The target was the C-terminal domain-containing protein of the microcin J25-processing McjB type from Frankiaceae, possibly a single domain of it: MVAVPVVAVARGLTRLPPRRLRRVMEMLAAGTRPAGYGQTLAAMEAVTAVSRTCRGQAGCLPRAVATALFCRVSGRWPTWRTGVRVAGSFAAHAWVEADGLTVGESFPPDAFRPVITVRSRPRGRVRSR

The starting binder was a nanobody: EVQLVESGGGVVQPGGSLRLSCAASGFTFEDYYMSWVRQAPGKGPEWVSSIDDDGDTKLYADSVKGRFTISRDNSKNTLYLQMNSLRPEDTALYYCARDPIIRMGEGGPVSSQGTLVTVSS

Co-folded model of the target and the binder:
Amino acid sequence: MVAVPVVAVARGLTRLPPRRLRRVMEMLAAGTRPAGYGQTLAAMEAVTAVSRTCRGQAGCLPRAVATALFCRVSGRWPTWRTGVRVAGSFAAHAWVEADGLTVGESFPPDAFRPVITVRSRPRGRVRSR
Amino acid sequence: EVQLVESGGGVVQPGGSLRLSCAASGFTFEDYYMSWVRQAPGKGPEWVSSIDDDGDTKLYADSVKGRFTISRDNSKNTLYLQMNSLRPEDTALYYCARDPIIRMGEGGPVSSQGTLVTVSS
Repeated sequence: MVAVPVVAVARGLTRLPPRRLRRVMEMLAAGTRPAGYGQTLAAMEAVTAVSRTCRGQAGCLPRAVATALFCRVSGRWPTWRTGVRVAGSFAAHAWVEADGLTVGESFPPDAFRPVITVRSRPRGRVRSR
Repeated sequence: EVQLVESGGGVVQPGGSLRLSCAASGFTFEDYYMSWVRQAPGKGPEWVSSIDDDGDTKLYADSVKGRFTISRDNSKNTLYLQMNSLRPEDTALYYCARDPIIRMGEGGPVSSQGTLVTVSS
């Protein structure tokens, strides 16, 4: 099952320092097309079905990384973000967006100020005919 | 052990300036994004500013943009907040925080105790 190895890789990546994790995610987003909302939600459901680490509030980073990796397997990439809570107790969060919407999150728009954003980056030449 | 110790608070008149410092130890400071948060009396905490690991990206709350400048010196493991044109509504407990997202299993957010800034005549 693709979700199991994807989660294993994601858990390894979440041990990296932020600049290295950001760089790896930027490299993985290169040469991809944007993932759609339905695909991204299905990816998130697949990774949370096989991993308790990814289901909890404390599991937001491995969940967001694993969801992006799952989409990457089919050449797709959701917008991957981390950010900080704007109002209320200090918190940091990681999530994915597709079609301009947060995927699988219940917080309102603008609850978090994005700090890292990694979008899909198609190759420079997009039309060969 | 991971520690964040802030300093530089005090009492200042409106229009004045203060510079806050946050000294970090017990972790590789240059690997982490850092933030300033404040809490005014009787109010909930409010995010003020964030800076990425090498200082290239700086973010500010709208309420402080143009007046506050976040910076860091990775050689000294120190985070700064330069606060200019201070107003009475900037009166708050200010604390620094390490972004807790990275390195799952290293625990949750780490923040300092806070330093009080009072802006009054």

Numbering ran sequentially along each chain, not by an antibody scheme. The nanobody's framework lay against the target's Val84 to Phe90 stretch, while its first two binding loops met target Pro17, Pro18, Arg19 and Arg22. Its third loop reached a largely hydrophobic patch around target Leu61, Thr82 and Ala92. All structures and changes in binding came from computation, not experiment. Each trial modified the template, meaning the best design so far, and was judged against it.

Trial 1 made the substitution I101Y, at an isoleucine that rested against target Leu61, Thr82 and Ala92. Predicted binding was much weaker. The variant could not be placed reliably, perhaps because the larger ring did not fit these surroundings.

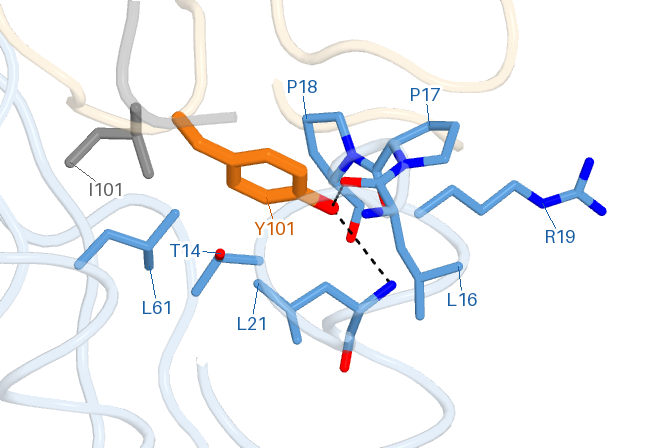
I101Y near target Pro18 and Leu61, with the old side chain gray, the new one orange and target residues blue. Here and below, any dashes link polar atoms that lie close in one sampled model; the text counts only contacts that most of the models share.

Trial 2, R103N, replaced an arginine whose backbone hydrogen-bonded to that of target Thr14. This was a far poorer predicted binder, with no dependable pose. Asparagine can make the same backbone bond, so that contact did not explain the loss.

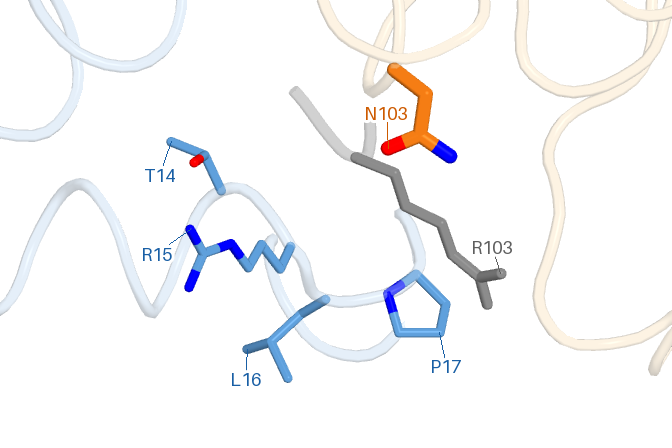
R103N beside target Thr14, Arg15 and Leu16.

Trial 3 combined L59T and P109Y, where the leucine had touched target Val115 and the proline target Phe90. Predicted binding fell sharply, and the binder's placement became uncertain. Threonine may have offered too little hydrophobic surface, or tyrosine too much bulk.

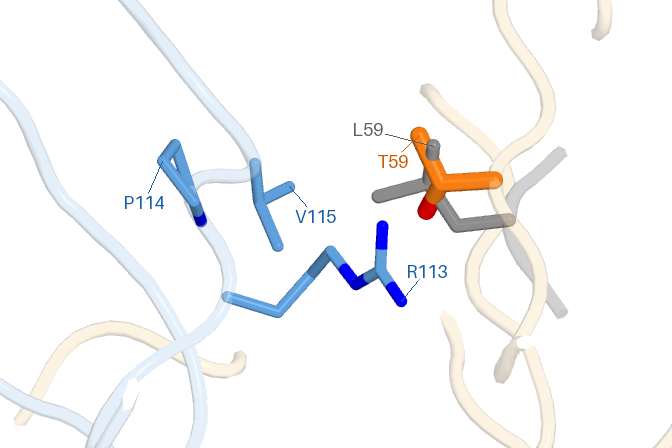
L59T beside target Arg113, Pro114 and Val115.

Trial 4 paired D99K, at an aspartate that grazed target Ala92, with R103Y, at the backbone link to target Thr14. The pair made a much poorer predicted binder. No trustworthy complex emerged; either the charge reversal or the new ring could have disturbed the third loop.

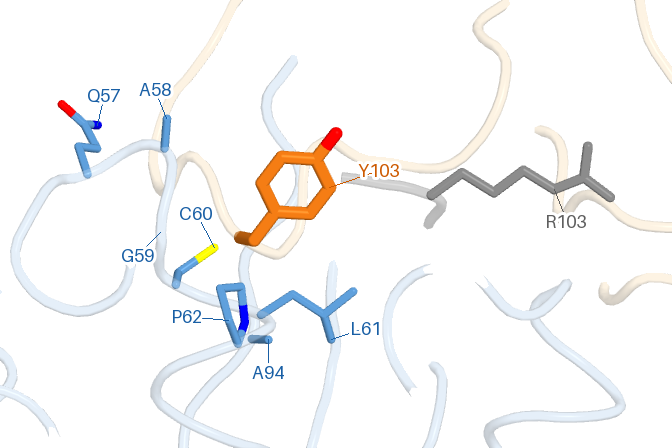
R103Y, overlaid on the earlier design's pose, near target Cys60 and Leu61.

In trial 5, Y33L replaced a tyrosine that lay against target Pro18, Val115 and Ile116 and hydrogen-bonded to target Arg22. Binding was predicted to be far weaker, and the pose was unresolved. Leucine lacks the hydroxyl and the ring's reach, which this template apparently needed.

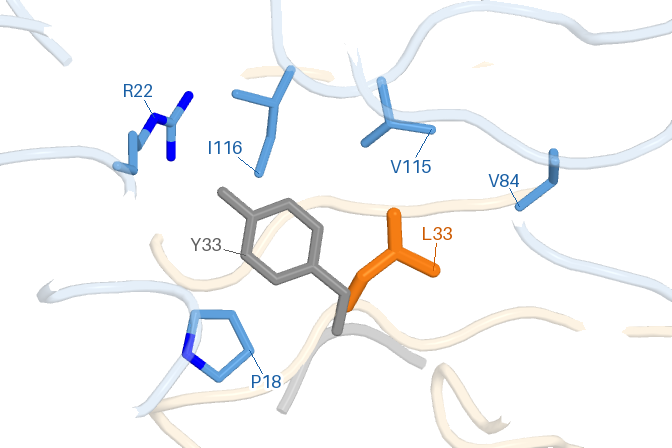
Y33L among target Pro18, Arg22, Val115 and Ile116.

Trial 6 joined I101Q and R103Y, changing the residues that met the target's Leu61 patch and Thr14, respectively. Predicted binding again dropped steeply, without a credible pose. A polar amide may have suited the patch poorly, although its effect could not be separated from the tyrosine's.

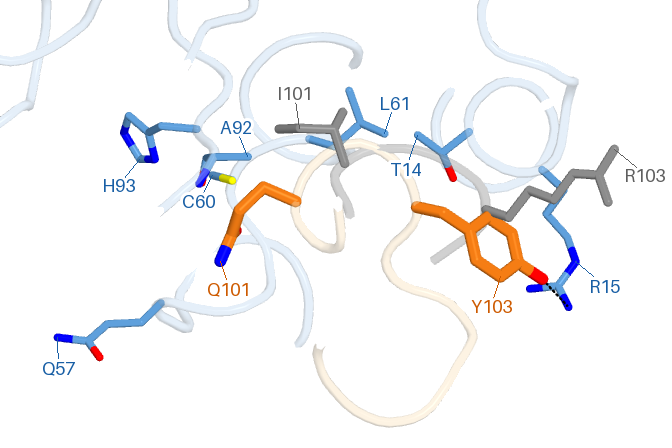
I101Q and R103Y with target Thr14, Leu61 and Ala92.

Trial 7 introduced I102P at an isoleucine that touched target Pro18. Predicted binding was stronger, and this became the template. The proline sat elsewhere, against target Cys60, Leu61, Ala92, His93 and Ala94, while binder Tyr32 and Ile101 took over Pro18 and Ile101 left Ala92. Proline restricts the backbone, so it probably favored a loop shape that fitted this surface better.

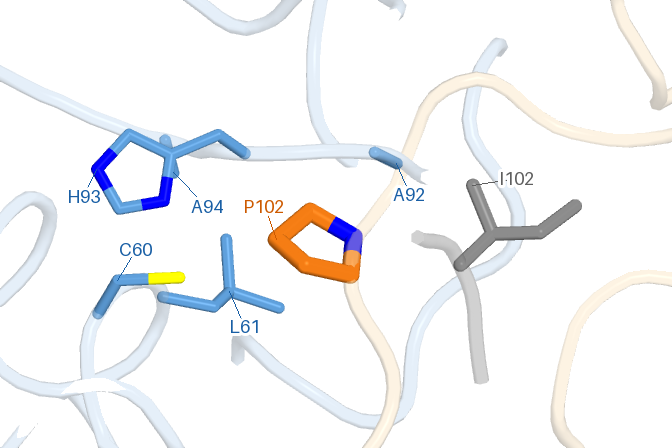
I102P near target Cys60, Leu61 and His93, with the old binder overlaid on the new pose.

Trial 8 combined I101Y and M104G. The isoleucine now contacted target Pro18, Leu61 and Thr82, and the methionine target Ala58. The result was a far poorer predicted binder. The tyrosine hydrogen-bonded to the target's Leu16 backbone and lay against Leu16, Pro17, Pro18, Leu21 and Leu61, while the glycine hardly reached Ala58. Lost packing and a looser loop may have outweighed the new contacts.

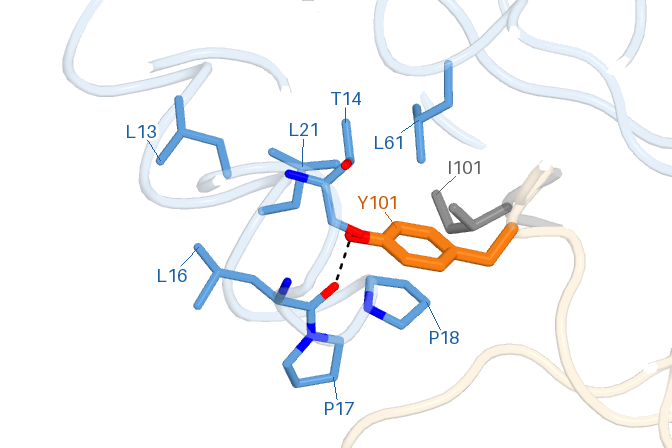
I101Y among target Leu16, Pro18, Leu21 and Leu61.

Trial 9, G108K, changed a glycine with no persistent target contact. Predicted binding weakened. The lysine found no lasting partner either, but contacts shifted elsewhere: binder Asp31 lost its salt bridge to target Arg19, Tyr32 left target Pro18, and Asp52 replaced Asp53 in pairing with target Arg22. The effect was presumably indirect.

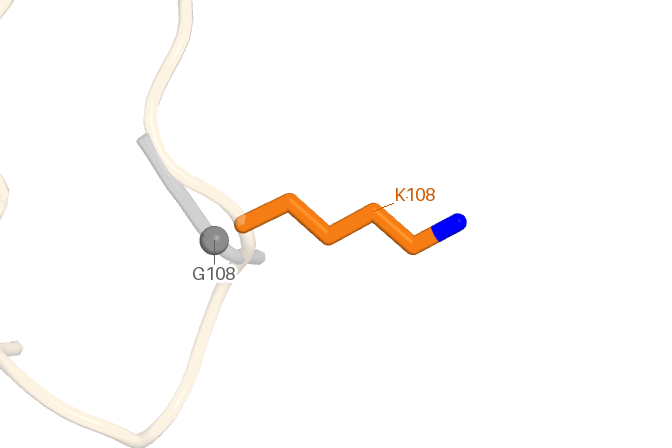
G108K, with the old binder overlaid on the new pose and no target residue close enough to draw.

Trial 10 made M104F and P109F, at residues resting on target Ala58 and Phe90, respectively. Predicted binding was much weaker. Binder Phe109 still met Phe90, but Phe104 only brushed Ala58. Rigid rings may have fitted less well than the flexible methionine or compact proline, though neither substitution was tested alone.

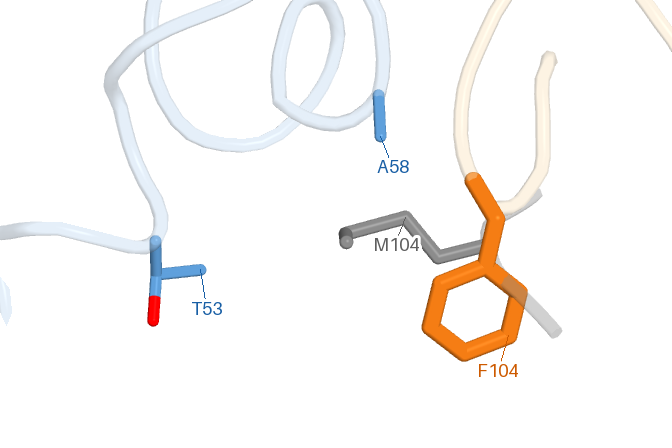
M104F near target Thr53 and Ala58.

Trial 11 applied I101Y alone to the Pro102 template, where the isoleucine touched target Pro18, Leu61 and Thr82. It gave a poorer predicted binder. The tyrosine kept those partners and added target Leu21, but binder Pro102 lost target Ala94 and Arg103 lost a hydrogen bond to the target's Thr14 backbone. The ring seemed to fit at its neighbors' expense. The steeper fall in trial 8 suggested that M104G had done additional harm there.

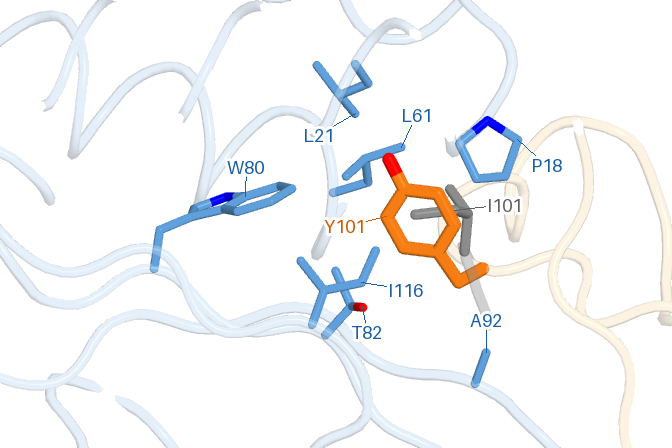
I101Y among target Pro18, Leu21, Leu61 and Thr82.

Trial 12 paired L59I with P100L. Both old residues touched target Val115, and the proline also met target Ile116. Predicted binding declined. Binder Ile59 retained Val115, whereas Leu100 merely skimmed target Ala92 and Pro102 lost target Ala94. A shifted loop was a plausible cause, but either substitution could have contributed.

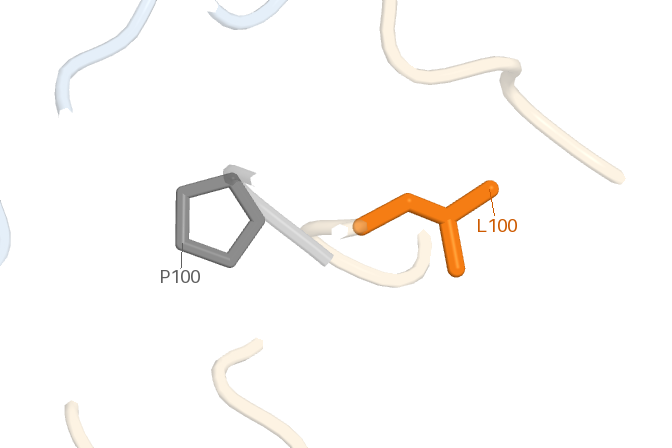
P100L, with the old binder overlaid on the new pose and no target residue within drawing range.

Trial 13, P100D, replaced that same proline against target Val115 and Ile116. The variant was a better predicted binder and became the template. The aspartate only grazed target Ala92, but binder Ile101 moved from target Pro18 onto Ala92, His93 and Ala94, partly replacing binder Pro102. Leucine at 100 had made equally little contact, so direct packing did not explain the gain; aspartate may have better suited a position lying off the interface.

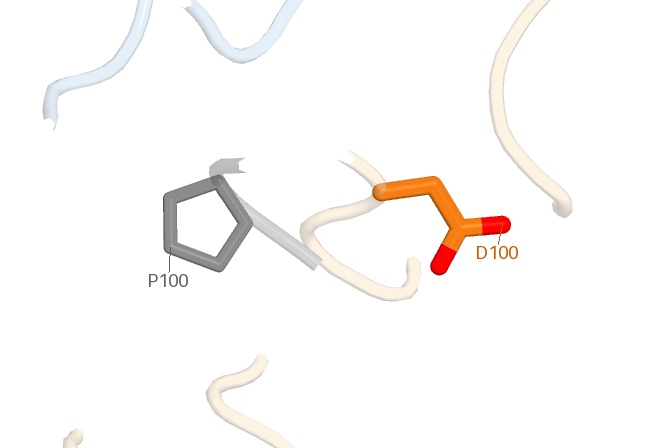
P100D, with the old binder overlaid on the new pose and no target residue near enough to show.

Trial 14 combined Y33L and I101Y. Binder Tyr33 still contacted target Pro18, Arg22, Val115 and Ile116, while Ile101 met target Leu61, Thr82 and Ala92 through Ala94. Predicted binding strengthened, and both substitutions entered the template. Leu33 kept Val115 and Ile116, and Tyr101 lay against target Pro18, Leu21, Leu61, Thr82 and Ile116, hydrogen-bonding to the Pro18 backbone. Binder Glu30 and Asp31 also gained contacts with target Arg19, although the third loop lost backbone bonds to target Ala58 and Leu61. Each substitution had weakened predicted binding alone, so the smaller leucine plausibly made room for the new ring. Those earlier templates lacked Asp100, however, which may also have mattered.

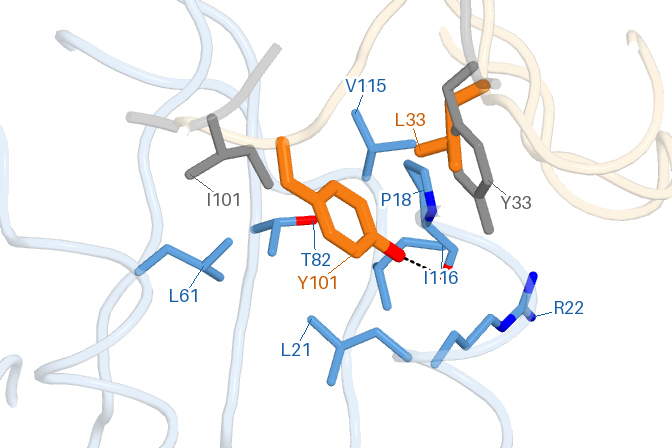
Y33L and I101Y among target Pro18, Leu21, Leu61, Val115 and Ile116.

Trial 15, D31Y, changed an aspartate that nestled against target Pro17 and Arg19 and shared a backbone hydrogen bond with the latter. Predicted binding was far weaker, and no reliable pose remained. A bulky neutral ring probably suited this positively charged edge less well than a small acid.

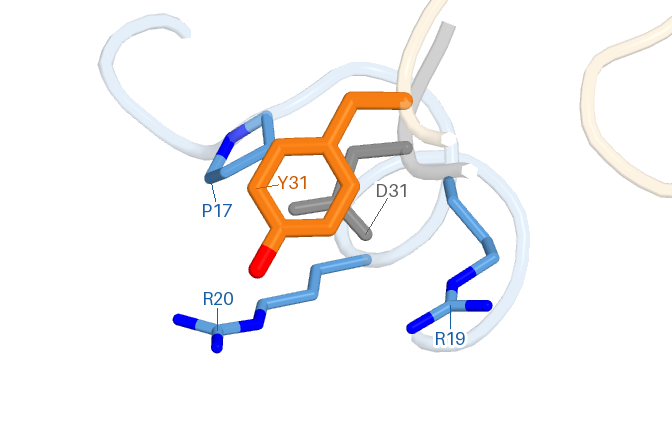
D31Y beside target Pro17, Arg19 and Arg20.

The best design was that of trial 14, a far better predicted binder than the start, carrying Y33L, P100D, I101Y and I102P: EVQLVESGGGVVQPGGSLRLSCAASGFTFEDYLMSWVRQAPGKGPEWVSSIDDDGDTKLYADSVKGRFTISRDNSKNTLYLQMNSLRPEDTALYYCARDDYPRMGEGGPVSSQGTLVTVSS

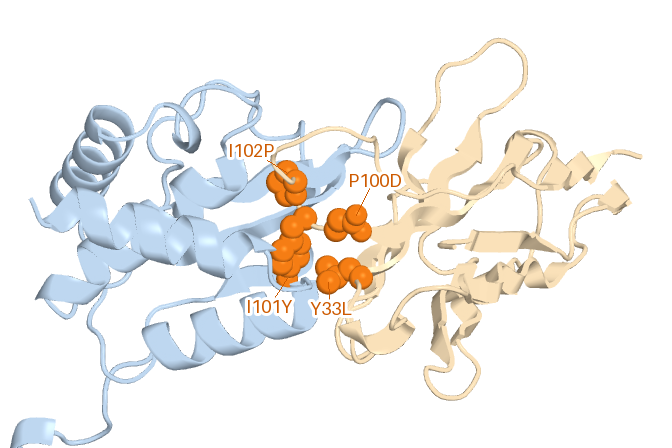
The whole final complex, with the target pale blue, the binder pale orange and side chains that differ from the start as orange spheres.

Overall, the predictions favored a third loop fitted closely around target Leu61, with binder Pro102 against target Cys60 and Ala92 through Ala94, and aspartate over proline at binder position 100. They favored one tyrosine near target Pro18, best supplied from binder position 101 with leucine at 33 covering target Val115 and Ile116. Binder Arg103, hydrogen-bonded to the target backbone at Thr14 and Leu16, and the flexible Met104, beside target Ala58, were best retained.

Around that core, the best model set acidic binder residues at 30, 31, 52 and 53 against target Arg19 and Arg22. Binder Leu59 covered target Val115 and Pro109 met target Phe90, while the untested framework residues Pro45 and Trp47 made backbone bonds to target Gly88 and Val86. The predictions disfavored tyrosine at binder position 31, asparagine at 103, lysine at 108, and tyrosine at both or neither of 33 and 101. Aromatic rings at 103, 104 and 109 also fared poorly, though they were tried only in combinations.